Single and paired replacements in a minibinder against a NIPSNAP protein

The target is a NIPSNAP protein from Actinomycetes, possibly one domain of it.

Target sequence: MDIYELRTYTMASREDLDFYKDVIYPRHLTSFKEFDIHPHGFWTSPQDEEPRLYVLVSAPEGSDLAELGERYMNSPGFRSDVEGFDVSKIRRVDTLTLNPTASSPLQ

Starting minibinder: SSAEEFDMKIEKFFELVEKYNEGDKEALEEMKEVLEELMEMSPQSEIRIQLQLYKFIIYELEAAQ

Predicted complex (target, then binder):
Amino acid sequence: MDIYELRTYTMASREDLDFYKDVIYPRHLTSFKEFDIHPHGFWTSPQDEEPRLYVLVSAPEGSDLAELGERYMNSPGFRSDVEGFDVSKIRRVDTLTLNPTASSPLQ
Amino acid sequence: SSAEEFDMKIEKFFELVEKYNEGDKEALEEMKEVLEELMEMSPQSEIRIQLQLYKFIIYELEAAQ
């Protein structure tokens, strides 16, 4: 079974959230493939008062998520993905590592 | 609490980004110091995406000099 990670991005403004979720984050779909990062969903919540993007990804069983994240963010693909965007508009990224339970549709 | 201290340092980091963009060049070295403190307060399993992004911010500001 894979290891899952829920990422919650808090952006500097709603405009920054819109640009990040609609323009920048979709570019990651190609660059993720080089690192065996599998996207499962990208969401916003109408209940949030702060501009947030929720992302669920997974990596193969046995992956070191900290090491994988470091390699990915130092990659040419990541650098190219964020071109034209001020990364300082990403104010916080909270992460939660998740293991599927036996009945989870995602394994 | 240490969680409150961590959040205060994040706020400080972005205050320094703003100062640097307004012309205070010494703010860049202060940003590096704050990031080292954040890394020291965070176990390896917790320094992941957020602190890597802060490293990237510093890199981009240095490259723009």

All structures here were computed, and every change in binding reflects how a structure prediction model rated that variant's interface, with nothing measured.

Candidate 1. Asp7→Asn, in the binder's first helix, left predicted affinity about the same. The aspartate had formed a salt bridge with target Arg92, and the neutral amide made a hydrogen bond to the same residue. A polar partner therefore seemed sufficient here, even without a charge. The starting design remained the running best.

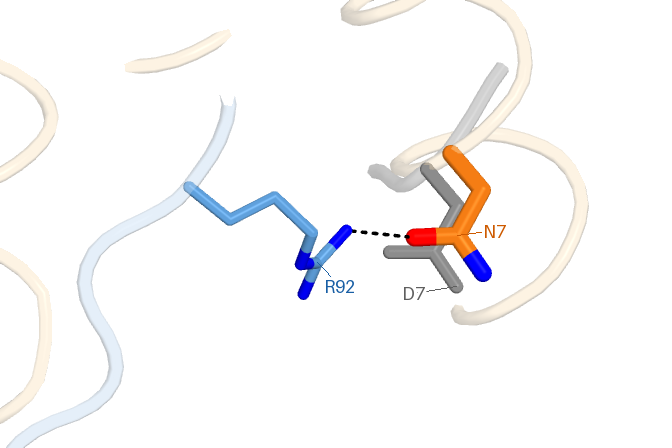
Asp7→Asn beside target Arg92, with the old side chain in gray, the new one in orange and target residues in blue. The close-ups each come from a single predicted structure, whose polar contacts are dashed; the text counts only contacts that most of the models share.

Candidate 2. With Gln52→Arg, in the binder's third helix, the design ranked worse. The glutamine had rested against Glu70 and Met73 on a target helix. Arginine kept those contacts and added a hydrogen bond to the backbone of target Ala66, but formed no salt bridge with Glu70. Nothing in these contacts accounted for the decline, and the replacement was dropped.

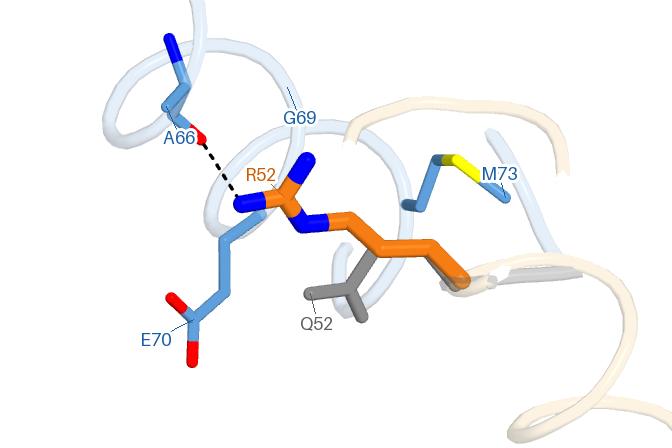
Gln52→Arg with target Ala66, Gly69, Glu70 and Met73.

Candidate 3. Tyr54→His and Ile57→Leu, both in the third helix, made the modelled interaction far weaker. The tyrosine had hydrogen-bonded to the backbone of target Arg91, while the isoleucine lay against target Val87 and Ser88. The model could no longer place the binder reliably, so there were no new contacts to interpret. Histidine's shorter reach or leucine's different branching could have been responsible, and neither was kept.

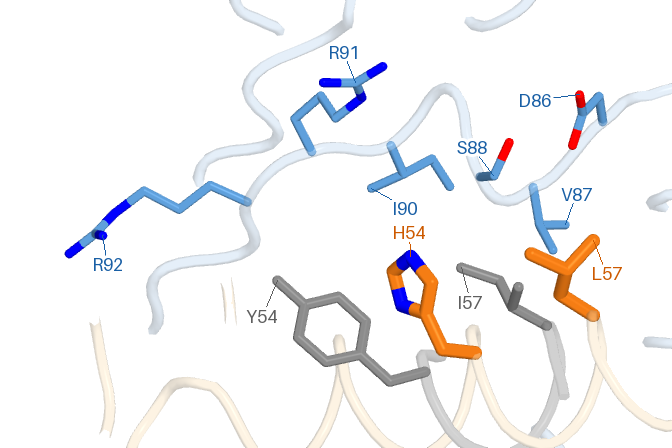
Tyr54→His and Ile57→Leu near target Val87, Ser88, Ile90 and Arg91.

Candidate 4. Ile49→Phe together with Leu53→Ala, again in the third helix, was predicted to impair binding severely. Ile49 had nestled among target Arg7, Met73, Val93 and Thr95; the larger ring lost Val93 and reached Glu5 and Gly69. Leu53 had covered target Met73 and Ile90, whereas alanine only grazed Met73 and Val93. Crowding at one position and a gap at the other were both plausible causes. The pair was discarded.

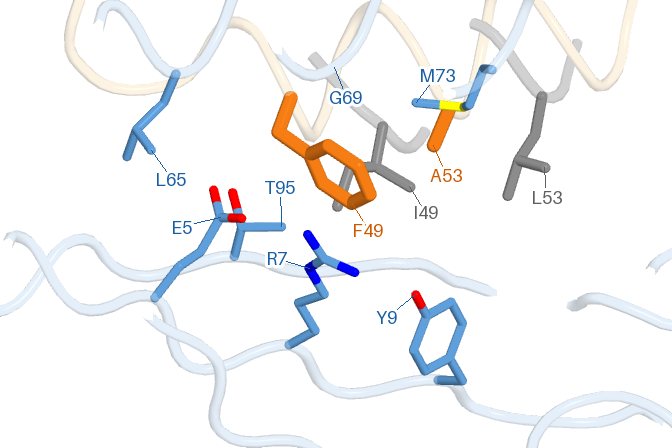
Ile49→Phe and Leu53→Ala with target residues including Glu5, Arg7, Gly69, Met73 and Thr95.

Candidate 5. The first-helix replacements Asp7→Glu and Val17→His produced no appreciable change in rank. Glutamate preserved the salt bridge to target Arg92 despite its extra length, and histidine, like valine, only brushed target Ser88. Some hydrogen bonds appeared elsewhere, including from the binder's loop to target Thr95, without a net benefit. The starting design stayed the running best.

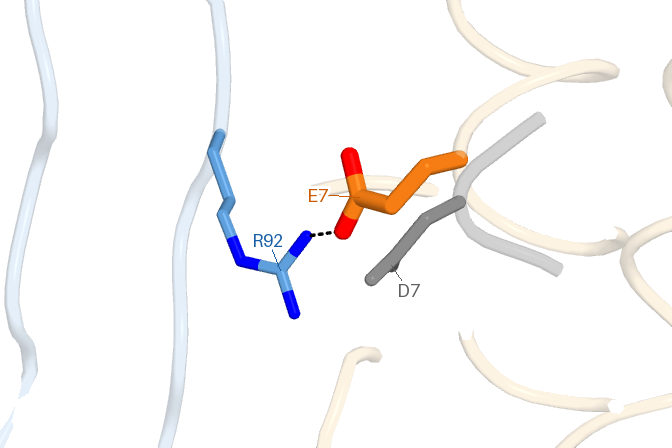
Asp7→Glu beside target Arg92.

Candidate 6. After Asn21→Gln in the first helix and Leu53→Val in the third, predicted affinity rose. Residue 21 had no consistent target contact in either form. Valine stayed against target Ile90 but gave up leucine's contact with Met73, and the backbones of binder Ser45 and Glu46 gained hydrogen bonds to target Thr95. A more compact hydrophobic side chain may have let the helix settle better, although neither replacement was tested alone. This design became the running best, and both were carried forward.

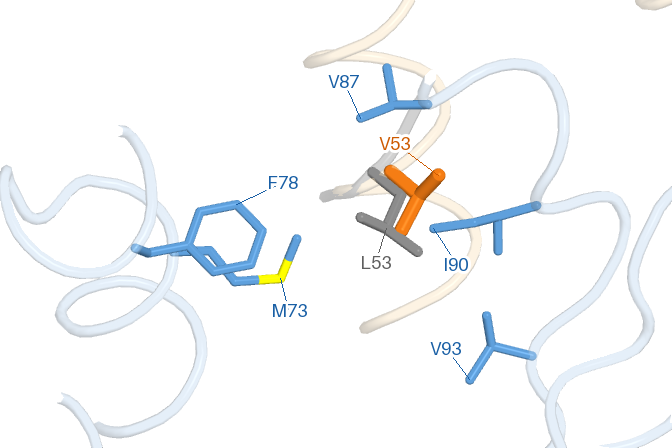
Leu53→Val among target Met73, Phe78, Val87, Ile90 and Val93.

Candidate 7. Combining Val53→Thr with Tyr54→Arg gave a design expected to be a much weaker binder. The valine had contacted target Ile90 and the tyrosine the backbone of target Arg91, but now no dependable binding arrangement emerged. Threonine would put a hydroxyl beside a hydrophobic patch, and arginine would bring positive charge toward target Arg91 and Arg92. Either might have been costly, and both were set aside.

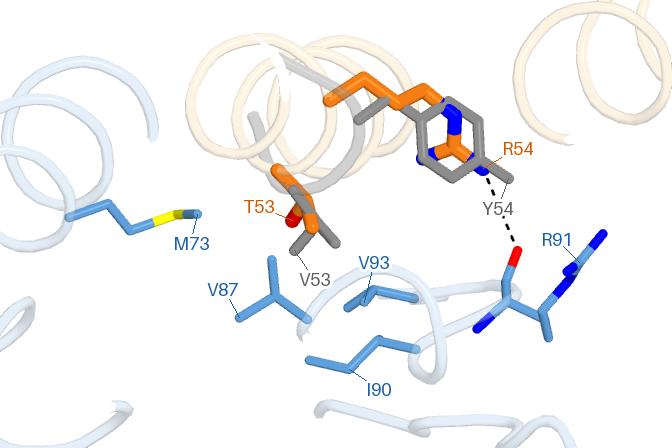
Val53→Thr and Tyr54→Arg near target Met73, Ile90, Arg91 and Val93.

Candidate 8. Phe14→Asn in the first helix and Arg48→Met in the third left the modelled interaction about as strong as before. Phe14 had leaned on target Ser88 and Arg91; asparagine kept the Arg91 contact and hydrogen-bonded to its backbone. Arg48 had formed a salt bridge with target Glu5, bonded to the Leu65 backbone and touched Leu65 and Ala66, while lying near the like-charged Arg7. Methionine retained only Ala66. Relief of that repulsion, or a new salt bridge from binder Glu18 to target Arg91, may have offset the losses. The running best was unchanged.

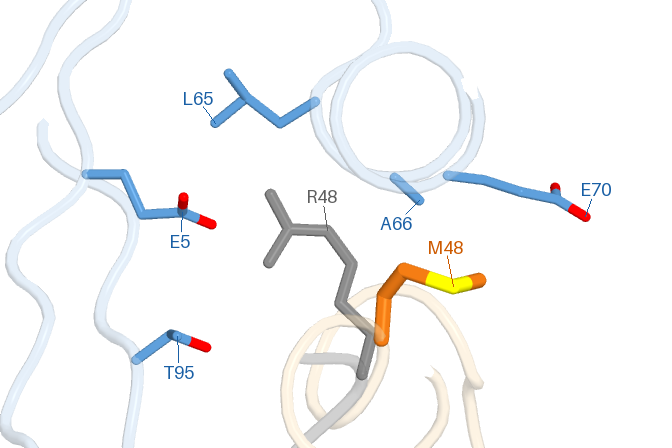
Arg48→Met with target Glu5, Leu65, Ala66, Glu70 and Thr95.

Candidate 9. Phe14→Tyr, on its own, made predicted affinity fall sharply. The ring still lay against target Ser88 and Arg91, and the residue gained a hydrogen bond to the backbone of target Ile90. These contacts did not explain the loss. Since the smaller asparagine had been tolerated in candidate 8, the added hydroxyl may have been hard to accommodate on so large a side chain. Phenylalanine was retained.

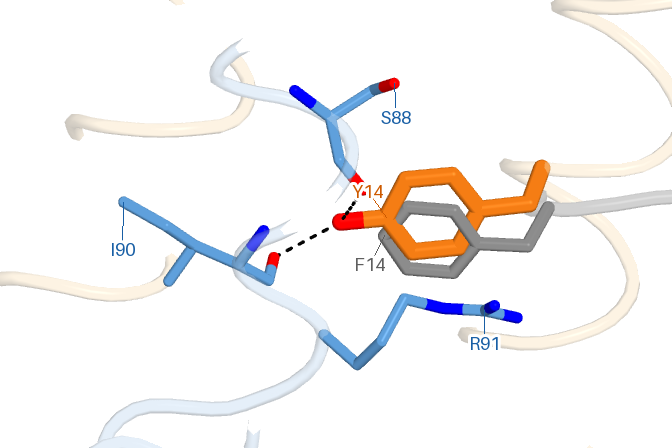
Phe14→Tyr with target Ser88, Ile90 and Arg91.

Candidate 10. The design carrying Ile57→Glu ranked far worse. Isoleucine had covered target Val87 and Ser88, and with glutamate the model found no convincing placement for the binder. Burying a carboxylate against valine would strip away its water without supplying a countercharge, a likely reason for this single replacement's large effect. Isoleucine stayed.

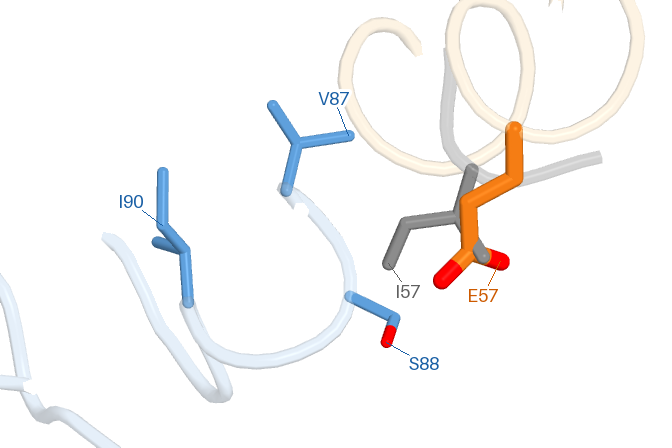
Ile57→Glu near target Val87, Ser88 and Ile90.

Candidate 11. With Val17→Tyr and Arg48→Gln, the modelled interaction became much weaker. Where valine had hardly reached target Ser88, tyrosine pressed against it and formed a hydrogen bond. Glutamine kept only the contact with target Ala66, losing those with Glu5 and Leu65. Methionine had lost the same contacts in candidate 8 with no net penalty, so their loss was an incomplete explanation. The bulky tyrosine or glutamine's polarity may have mattered, and neither was adopted.

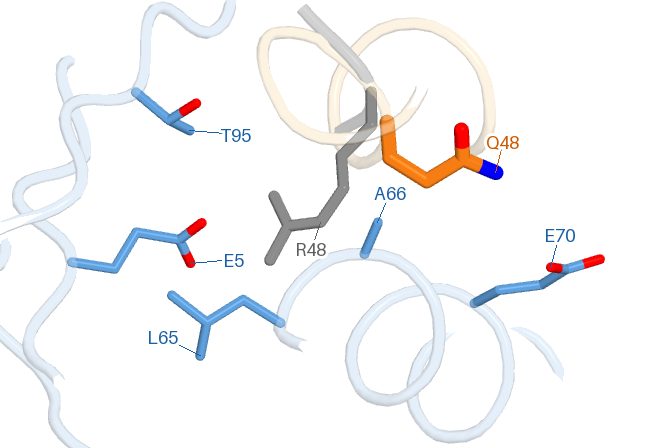
Arg48→Gln with target Glu5, Leu65, Ala66, Glu70 and Thr95.

Candidate 12. Ile49→Leu was predicted to improve binding. Leucine touched the same target strand residues as isoleucine had in the running best: Arg7, Val93 and Thr95. Nearby, binder Val53 and Phe56 gained contact with target Met73, while binder Gln52 left Met73 and bonded to the Ala66 backbone. Binder Arg48 lost its bond to target Leu65 but also moved clear of Arg7. Shifting the side chain's branch point outward apparently helped its neighbors fit. Leu49 joined Gln21 and Val53 in the new running best.

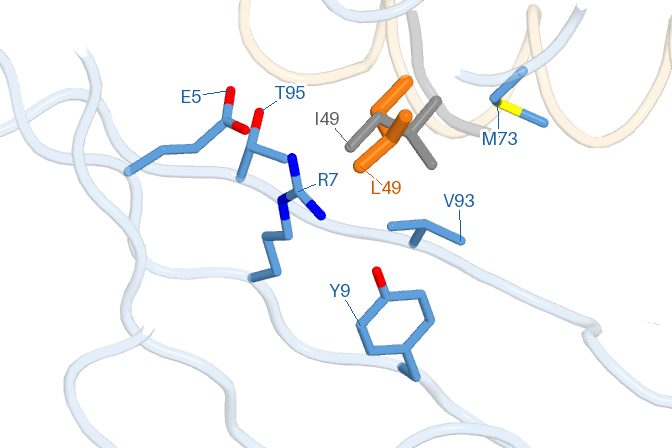
Ile49→Leu among target Glu5, Arg7, Tyr9, Met73, Val93 and Thr95.

Candidate 13. Gln44→Asn, in the loop before the third helix, and Gln52→Arg together ranked about level with the running best. Neither residue at position 44 engaged the target consistently. Arg52 traded glutamine's hydrogen bond to target Ala66 for contact with Gly69 and Met73, while still touching Glu70. Meanwhile binder Glu46 lost its bonds to target Thr95, and binder Val53 lost Met73. Gains and losses may have balanced, and the pair was not carried forward.

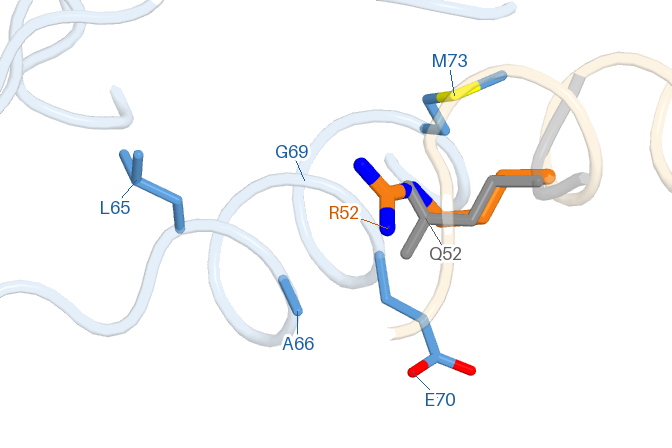
Gln52→Arg with target Leu65, Ala66, Gly69, Glu70 and Met73.

Candidate 14. Asp7→Asn, now made in the design containing Leu49, left predicted affinity essentially unchanged. As in candidate 1, a hydrogen bond replaced the salt bridge to target Arg92. Seeing this in two backgrounds strengthened the inference that the charge contributed little. The running best kept its aspartate.

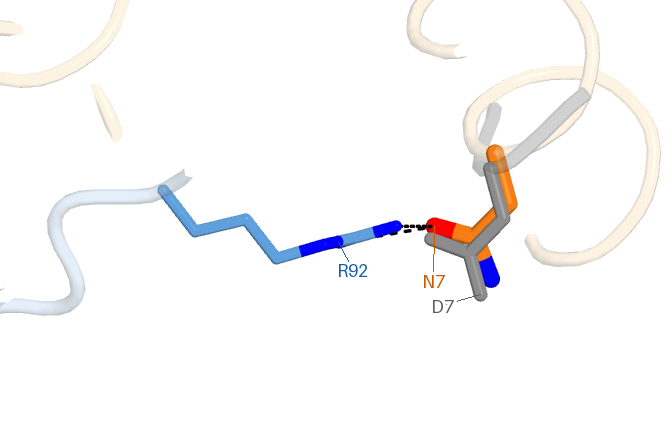
Asp7→Asn beside target Arg92.

Candidate 15. Pairing Asp7→Asn with Gln52→Arg was predicted neither to improve nor to impair binding. Asn7 again hydrogen-bonded to target Arg92. Arg52 preserved glutamine's contacts with target Ala66 and Glu70 and added Gly69 and Met73. Given that Asn7 alone had been neutral, arginine appeared tolerable here, unlike in candidate 2, which suggested that its effect depended on the surrounding residues. Neither replacement was kept.

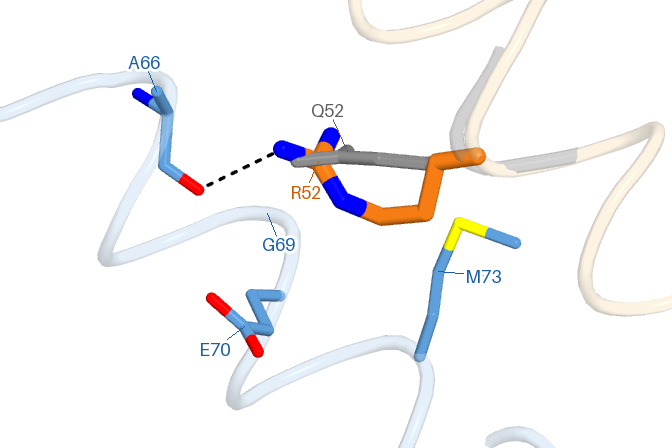
Gln52→Arg with target Ala66, Gly69, Glu70 and Met73.

Candidate 16. Phe56→Ile, in the third helix, yielded a design expected to be a weaker binder. The ring had spanned target Met73, Phe78, Arg79, Val82 and Val87, whereas isoleucine no longer reached Arg79 or Val82. Binder Glu60 also lost contact with target Val87, and binder Gln52 exchanged its bond to Ala66 for contact with Met73. The smaller side chain probably left this broad, largely hydrophobic surface incompletely covered, and it was not adopted.

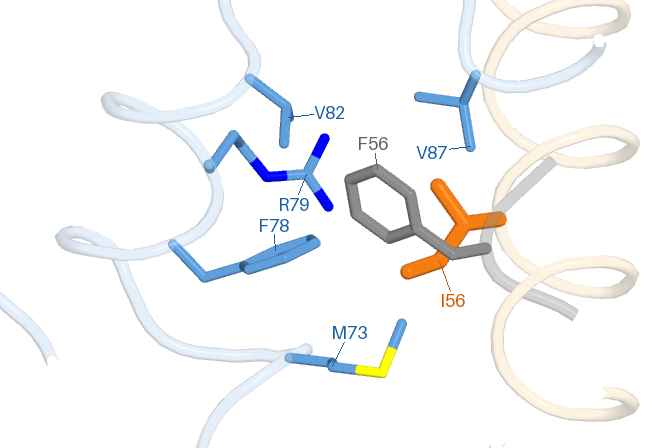
Phe56→Ile among target Met73, Phe78, Arg79, Val82 and Val87.

The best design overall was candidate 12, carrying Asn21→Gln, Ile49→Leu and Leu53→Val. It ranked far better than the start, and its interface was predicted with confidence.

Final minibinder: SSAEEFDMKIEKFFELVEKYQEGDKEALEEMKEVLEELMEMSPQSEIRLQLQVYKFIIYELEAAQ

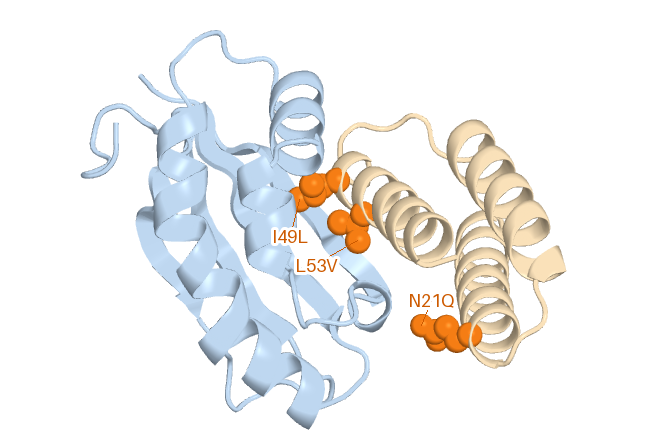
The final complex, with the target in pale blue, the binder in pale orange and side chains that differ from the start as orange spheres.

Against this target, the predictions favored a well-fitted hydrophobic face on the binder's third helix. They preferred leucine at position 49, against target Arg7, Val93 and Thr95, and an aromatic ring at 56, over the patch around Phe78. Isoleucine suited position 57, beside target Val87. Compact valine suited 53, against target Met73 and Ile90, though it arrived together with Gln21, which bonded to target Asp86 in the final model.

Polar contacts bordered this face: binder Glu46, Gln50 and Tyr54 hydrogen-bonded to target Thr95, Val93 and Arg91, respectively. Both designs that replaced Tyr54 fared very poorly, although each carried another change. The predictions also supported keeping Phe14 against target Ser88 and Arg91, and gave no reason to replace Arg48 or Gln52. Position 7 accepted an acid or an amide facing target Arg92.

The predictions most clearly disfavored glutamate at 57, tyrosine at 14 and the smaller isoleucine at 56. Phenylalanine at 49 with alanine at 53, and tyrosine at 17 with glutamine at 48, were also combinations to avoid. Overall, the models favored the right shape in the hydrophobic core over extra hydrogen bonds at its edge.